Designing a minibinder for phosphoribosylpyrophosphate synthetase

The surface that the binder covers on this Flavobacteriales phosphoribosylpyrophosphate synthetase spans a helix, several strands and the neighbouring loops, mixing hydrophobic side chains with polar and charged ones.

Target sequence, possibly one domain of the enzyme: MKNDSSKNELDYINRYEAAGFTDQYRIVDEQLVNVDSKTHYKPQDVTILKEHRFEGMSNPSDMSLLYVIETTDGSKGTLLASYGANADNSIHNFMKEIPESNIKNDYVIQPDTDDHQV

Starting binder, 63 residues: SPMDLFDLMKKRFPGKLPEFREFVRKNGLEGDSDNDAFIVFLNKVDLAFEEAFREAVREHKKQ

The predicted pose of the binder on its target:
């Protein structure tokens, strides 16, 4: 299967939002924070359903990662992380603490924009 | 080419561009694409802008 090189971070964020993953997150003080509700999660409260990698346009070693997340209290959303000279490793440090059983990496989003979930 | 996150910021928040350009200069990101640098910016920008940008992302899918 050939990767569609026209797909990017915005396309995937939109597709996940259409699938119900509408929350956005930031890492603050070693916790995942829902940007809107301000709810804080420890690594054990977080499930990673999928990770998407996006190669940098000018430099392949520059990458962004989109994590698709579900939490124990039912939050569903995405976390966008960056790499590069000024990248903050706090996101990687958080991800390393997530229990292995919570790293699923098995969610398959449909390729078309139709996204009929039910 | 498909619109990326930086394209969306320019479209919906042109007034934020001076702050972004100063961020790029201050953090030595001139060597990165604008989109890659913007993703770094999003991780550090004030939460009010991040929330507004997230809403614009949601609205964009309605095109």
């Amino acid at each position: 299967m050939k990767n569609d090189s026209s797909k990017n971070e915005l396309d995937y964020i939109n597709r996940y939002e259409a699938a119900g993953f509408t929350d956005q997150y930031r890492i603050v003080d070693e916790q995942l924070v829902n940007v809107d509700s301000k709810t804080h999660y420890k690594p054990q409260d977080v499930t990673i359903l999928k990770e998407h990698r996006f190669e940098g346009m000018s430099n392949p070693s520059d990458m962004s990662l989109l994590y698709v997340i579900e939490t124990t209290d039912g939050s569903k959303g995405t976390l966008l992380a960056s790499y590069g000279a000024n990248a903050d490793n706090s996101i990687h440090n958080f991800m390393k603490e997530i229990p292995e059983s919570n790293i699923k990496n098995d969610y398959v989003i449909q390729p078309d924009t139709d996204d009929h979930q039910v | 080419s498909p619109m990326d996150l930086f394209d969306l910021m320019k479209k919906r928040f042109p007034g934020k561009l001076p702050e972004f350009r100063e961020f790029v200069r201050k953090n030595g990101l001139e060597g990165d694409s604008d989109n890659d640098a913007f993703i770094v910016f999003l991780n550090k920008v004030d939460l009010a802008f991040e929330e507004a940008f997230r809403e614009a992302v949601r609205e964009h899918k309605k095109q």

Every structure and binding verdict here is computed, and none has been checked by experiment. Each design edits the running best, which at first is the starting binder.

1. Problem: Binder D36, in helix 3, sits near the target's like-charged E9 and D62. How should D36→K rank against the running best? Solution: Above it in predicted binding, and the edit is carried forward. K36 rests against target D62 and M63, while binder R54 gains a hydrogen bond to target Q24. The likely benefit is relief of repulsion in an acidic patch.

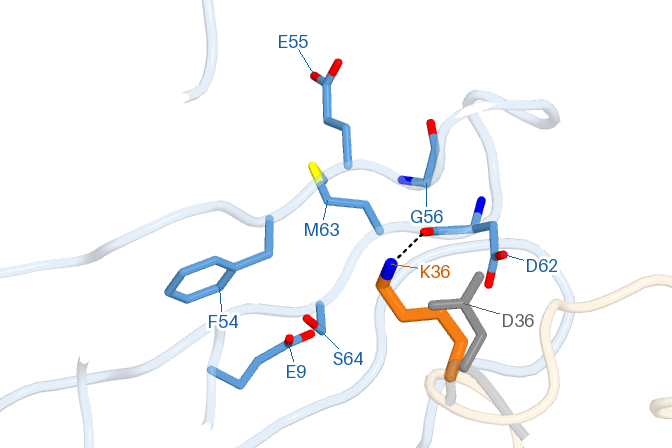
D36→K near target E9, D62 and M63, with the old side chain gray, the new one orange and target residues blue. Dashes in these pictures mark polar contacts in a single prediction; some don't hold up in repeat predictions, and the text doesn't count them.

2. Problem: Binder K44, in helix 3, only grazes target R26 and D88. Up, down or flat: how does K44→V affect binding? Solution: Flat, by prediction, so the running best stands. Valine just brushes R26, and binder D32 loses its hydrogen bond to target N86. The lysine's charge seems to matter little in this design.

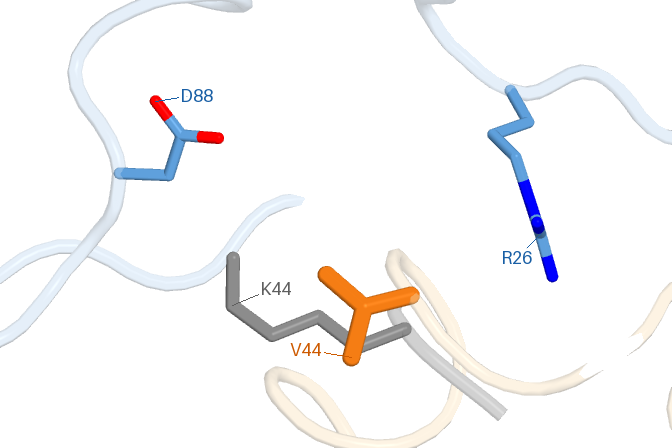
K44→V beside target R26 and D88.

3. Problem: Binder R54, in helix 4, lies against target D23 and Q24 and hydrogen-bonds to Q24 and the T22 backbone. True or false: R54→E binds less tightly than the running best. Solution: True, predicted binding is far weaker, and the edit is dropped. No reliable bound arrangement emerges. A carboxylate cannot donate arginine's hydrogen bonds and is probably repelled by the target's nearby acids.

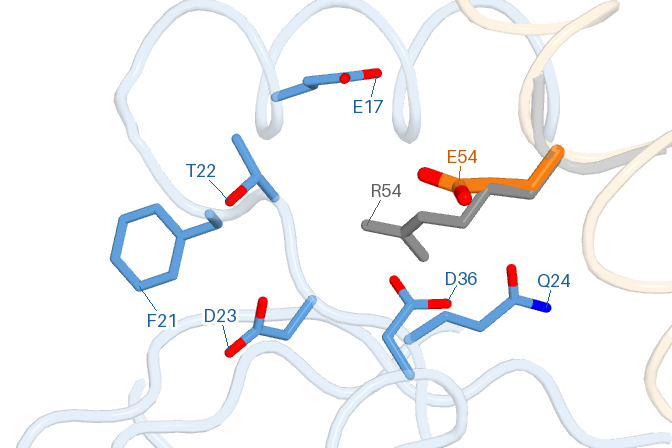
R54→E laid onto the earlier pose, with target T22, D23 and Q24.

4. Problem: Binder V40, in helix 3, lightly touches target S82 and N86. Can you help me see what V40→L does to recognition of the target? Solution: Predicted recognition suffers badly, so valine stays. The binder can no longer be placed with confidence. Leucine's extra length may not fit, though there are no new contacts to confirm this.

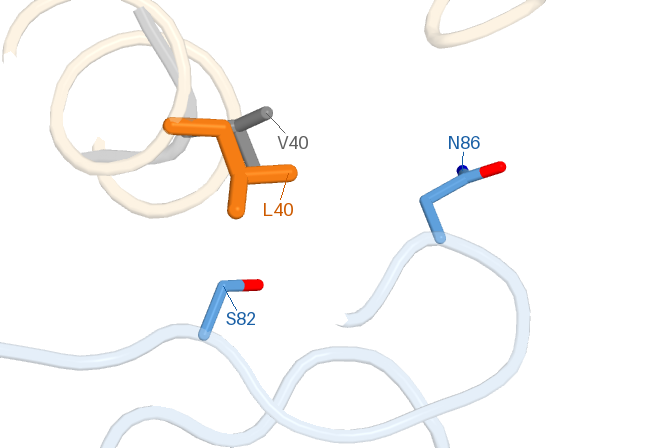
V40→L laid onto the earlier pose, with target S82 and N86.

5. Problem: Return to binder K44, at the fringe of target R26 and D88. Tell me whether K44→L affects binding. Solution: It seems to: modelled binding weakens greatly, and lysine stays. The binder's position becomes uncertain. Since valine is tolerated here, lost charge alone is an unlikely cause, and the contacts leave the difference unexplained.

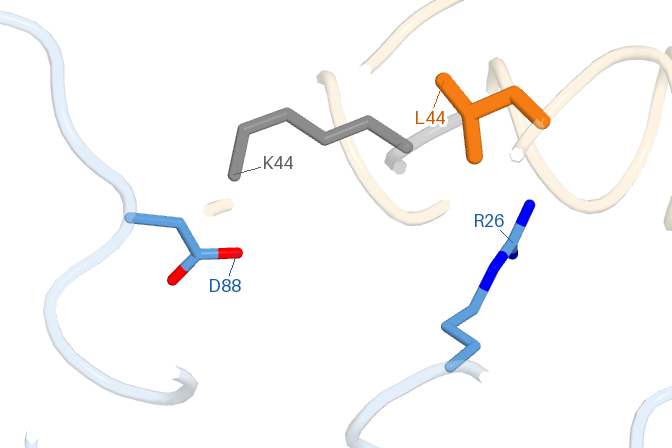
K44→L laid onto the earlier pose, with target R26 and D88.

6. Problem: Binder loop residue D32 hydrogen-bonds to target N86 and lies near target D62. Where should D32→K rank against the running best? Solution: Above it in computed binding, so the edit is kept. K32 hydrogen-bonds to the backbone of target Y83 and leans on A85. Binder K36 gains a salt bridge to target E9, and binder N43 a backbone hydrogen bond to target R26, although binder L29 leaves N86. Removing another negative charge near D62 probably helps, as may lysine's reach.

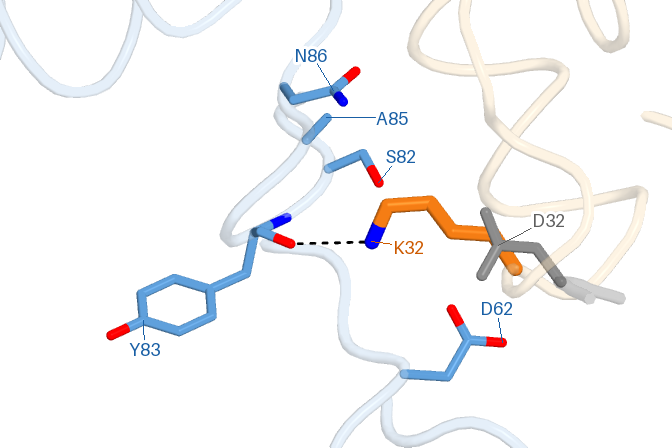
D32→K among target D62, Y83, A85 and N86.

7. Problem: Binder R54 now rests on target Q24 and V35. Does R54→Y send binding up, down or leave it flat? Solution: Up, by a large predicted margin, and this becomes the running best. Y54 lies against Q24. Binder L5 gains contact with target E9, binder E51 with target D36, and the backbone of binder V57 hydrogen-bonds to target N14. The aromatic ring may seat helix 4 better, and a positive charge appears unnecessary here.

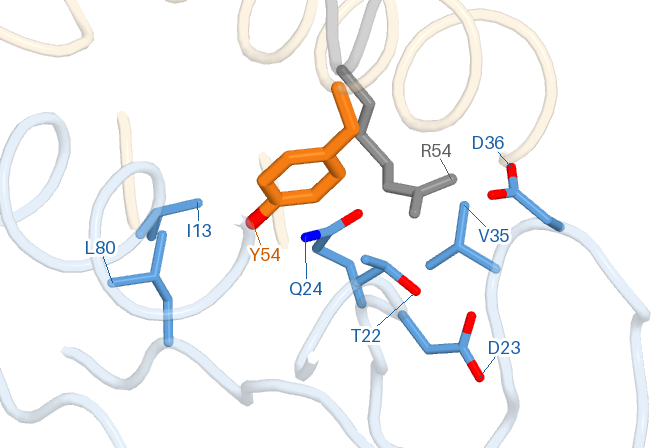
R54→Y with target I13, Q24, V35 and L80.

8. Problem: Binder D46, in the loop before helix 4, scarcely meets target R26. True or false: D46→N loosens binding. Solution: True, as modelled, and the edit is set aside. Asparagine is just as peripheral. Binder K36 gains contact with target F54, but the newly made contacts of binder E51 and V57 disappear. A negative charge may help through longer-range attraction to R26.

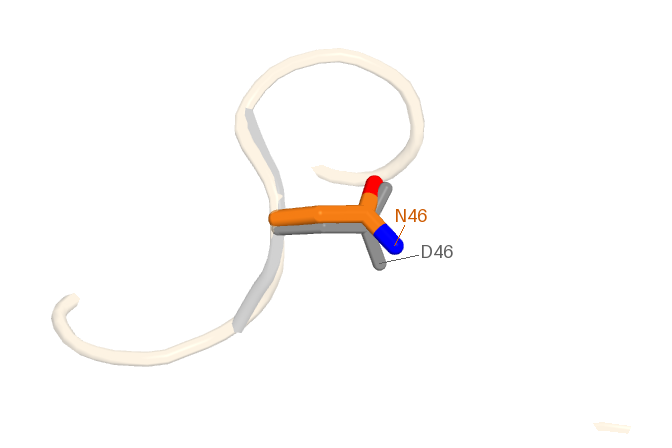
D46→N, with no target residue close enough to draw.

9. Problem: In the binder's loops, D4 skims target N8 and L10, and D46 skims target R26. Binder K61, in helix 4, rests on target N14. I wonder how D4→T, D46→E and K61→R together affect recognition. Solution: It looks essentially the same in the prediction, so none is kept. T4 and E46 stay marginal, while R61 keeps N14 and adds a salt bridge to target E17. Binder M3 gains contact with L10, and binder V57 loses its bond to N14. Gains and losses may cancel.

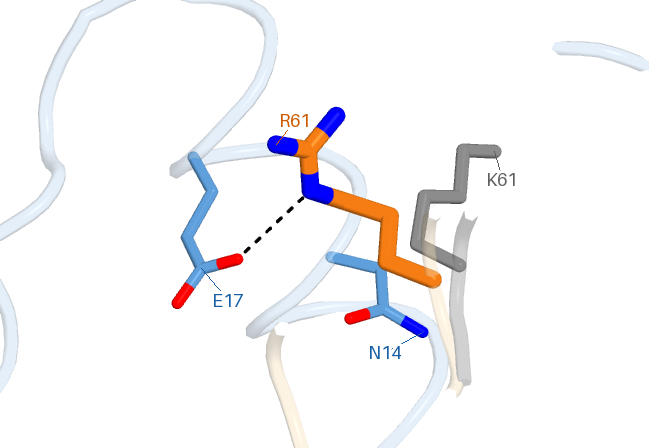
K61→R, one of this design's edits, with target N14 and E17.

10. Problem: Binder K32 bonds to the target's Y83 backbone, and binder K61 touches target N14. Binder E50, in helix 4, contacts target V35 and forms a salt bridge with target R26. Tell me whether combining K32→L, E50→R and K61→S affects binding. Solution: It seems to: predicted binding falls sharply, and the set is discarded. No dependable complex results. Leucine cannot make lysine's hydrogen bond, and R50 could repel R26, but no single edit can be blamed.

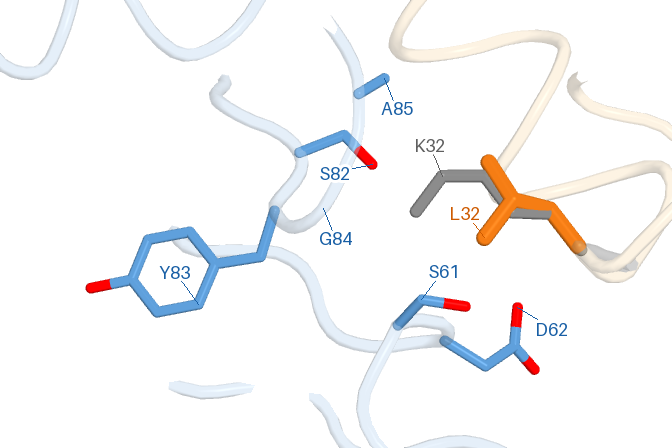
K32→L laid onto the earlier pose, with target D62, S82 and Y83.

11. Problem: Binder K61 still lies against target N14. How should K61→R alone rank against the running best? Solution: Level with it in predicted binding, so it is not adopted. Arginine again keeps N14 and pairs with target E17, while binder V57 loses its bond to N14. A surface salt bridge competes with water, which may limit its worth.

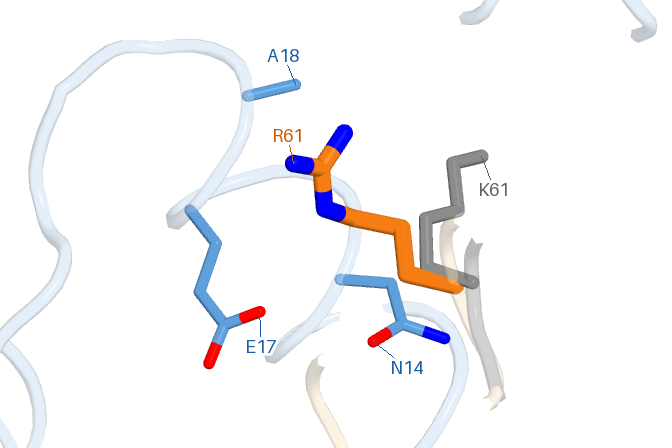
K61→R beside target N14, E17 and A18.

12. Problem: Binder D4 makes only glancing contact with target N8 and L10. Up, down or flat for D4→T alone? Solution: Computed binding is flat, and the running best stands. Threonine remains at the edge, although binder M3 now meets L10 and binder R58 meets target E17. Position 4 is probably too peripheral for this swap to matter.

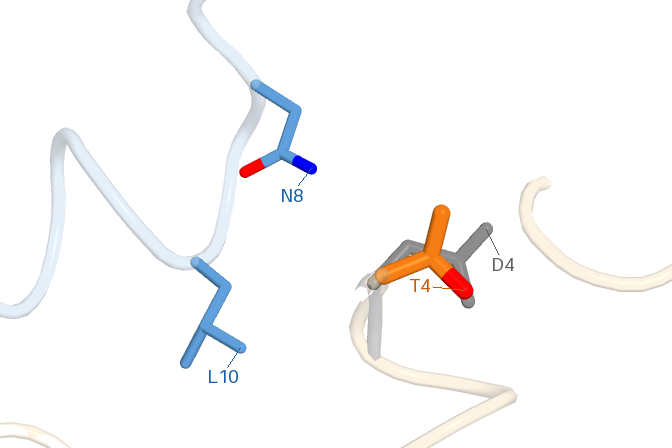
D4→T beside target N8 and L10.

13. Problem: Binder G31 sits in a loop without lasting target contact. True or false: G31→L binds less tightly than the running best. Solution: True, much less tightly by prediction, so glycine stays. Leucine finds no steady partner either, and the binder shifts. Its L5 leaves target E9, its E51 leaves target V35, and its L42 loses a backbone hydrogen bond to target R26. Glycine may permit a loop shape that leucine resists.

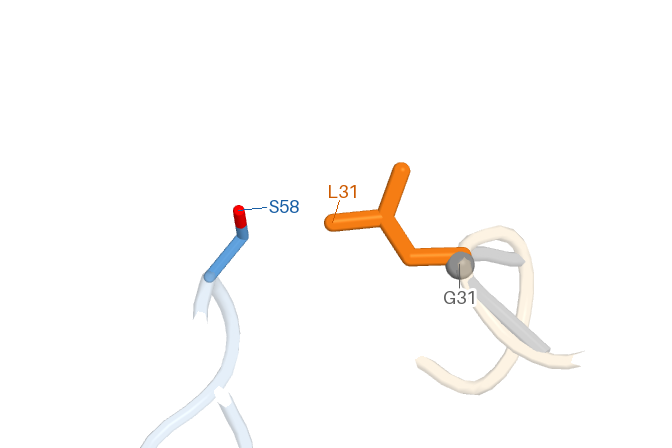
G31→L near target S58, with the old binder laid onto the new pose.

14. Problem: Binder L42, in helix 3, bonds through its backbone to target R26. Binder E50 pairs with R26 and touches target V35, and binder K61 meets target N14. Help me understand how L42→I, E50→A and K61→R together affect recognition. Solution: Predicted recognition improves, and all three are carried forward. I42 keeps the backbone bond, A50 hardly reaches R26 or V35, and R61 contacts target N14 and A18 while pairing with E17. Binder L5 and Y54 both gain contact with target L80, suggesting closer hydrophobic packing. K61→R alone is neutral, so the other edits probably contribute, but their shares cannot be separated.

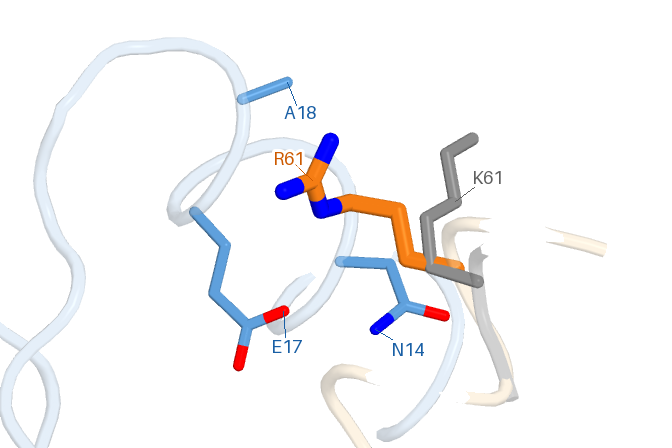
K61→R, one of this design's edits, with target N14, E17 and A18.

15. Problem: Binder I39, in helix 3, nestles against target E9, L80, A81 and S82. Tell me whether I39→R affects binding. Solution: It seems to: modelled binding is far weaker, and isoleucine stays. Arginine forms a salt bridge with E9 and a hydrogen bond to target S64, but abandons L80, A81 and S82. Binder G28, K32 and N35 also lose interactions with target N86, D62 and E9, respectively. New polar bonds apparently cannot replace a snug hydrophobic fit.

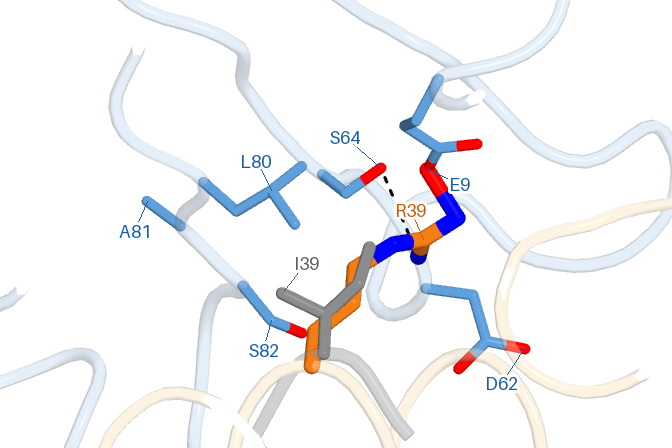
I39→R among target E9, S64, L80, A81 and S82.

16. Problem: Binder M9, in helix 1, has no persistent contact with the target. How should M9→F rank against the running best? Solution: Level in expected binding, so methionine stays. Phenylalanine does not engage the target either. Binder K36 loses a backbone hydrogen bond to target S82, and binder R61 leaves target A18. Lying outside the interface probably makes this swap tolerable.

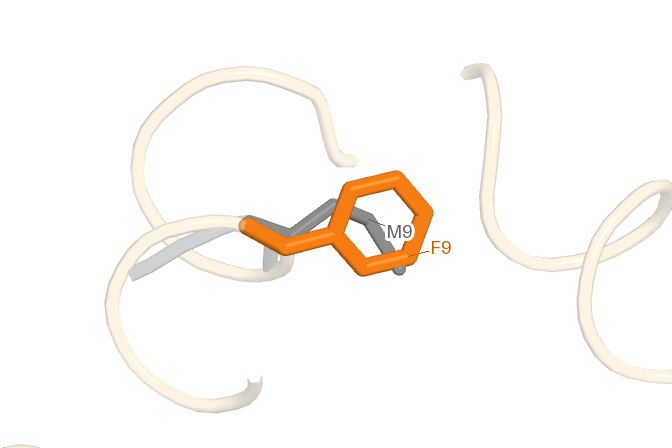
M9→F, with no target residue near enough to show.

17. Problem: Binder K32 pairs with target D62 and hydrogen-bonds to target S82 and the Y83 backbone. In helix 4, binder E51 touches target V35 and pairs with K38 near the target's D36, which forms a salt bridge with binder R58. Up, down or flat for K32→R, E51→R and R58→K together? Solution: Flat, as predicted, and none is kept. R32 preserves lysine's contacts and adds a bond to the target's M63 backbone. R51 rests on target V35 and D36 but faces the like-charged K38, while K58 turns to target E17, T22 and Q24. These exchanges plausibly offset one another.

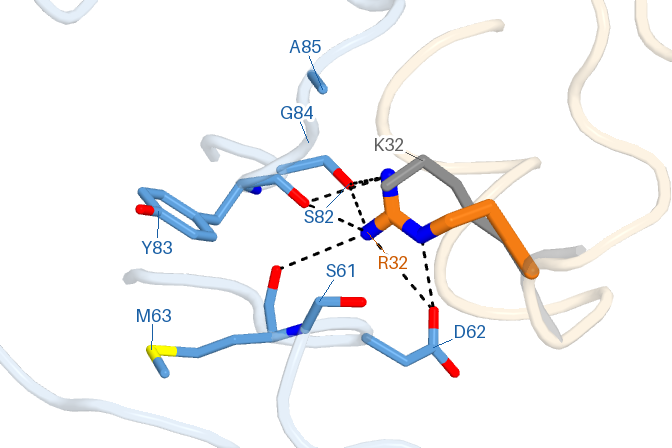
K32→R with target D62, M63, S82 and Y83.

18. Problem: Binder A50 only just reaches target R26 and V35. True or false: A50→I binds less tightly than the running best. Solution: True, in the prediction, so alanine stays. Isoleucine presses against both residues, and binder K36 gains contact with target F54. However, binder K44 loses its salt bridge to target D88, and binder L47 and Y54 lose contact with target V35 and L80, respectively. The added bulk may prop helix 4 away from the surface.

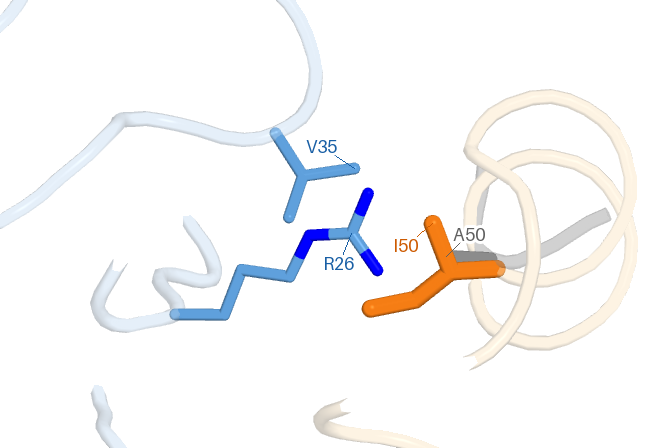
A50→I beside target R26 and V35.

The overall best is design 14, which carries D32→K, D36→K, L42→I, E50→A, R54→Y and K61→R. Its interface is modelled with confidence, and its predicted binding ranks far above the start.

Final sequence: SPMDLFDLMKKRFPGKLPEFREFVRKNGLEGKSDNKAFIVFINKVDLAFAEAFYEAVREHRKQ

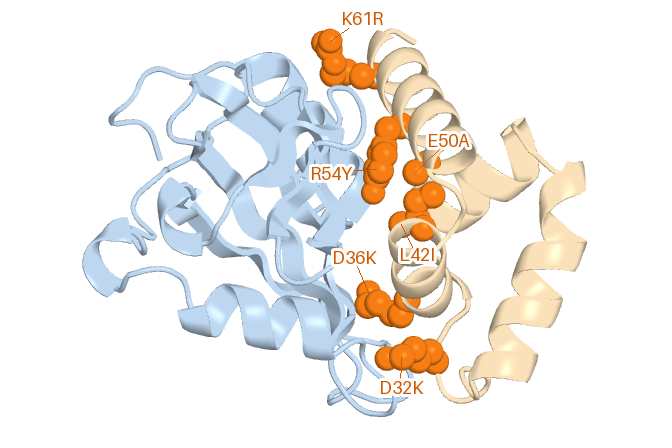
The final complex, with the target pale blue, the binder pale orange and side chains that differ from the start as orange spheres.

What does this target want from a binder? The predictions favor positive side chains at binder positions 32 and 36, facing target D62 and E9. They favor hydrophobic packing around target L80, supplied by binder L5, I39 and Y54, with the tyrosine giving the largest gain. In the best model, binder L8, V57 and H60 cover target L10, the binder backbone at 42 and 45 holds target R26, and a small alanine sits at 50. Binder R61 pairs with target E17 but brings no predicted gain alone.

The predictions argue against acids at binder positions 32, 36 and 54, arginine at 39, leucine at 31, 40 or 44, asparagine at 46 and isoleucine at 50. They favor keeping the loop glycine at 31, and weighing any new contact against those it displaces.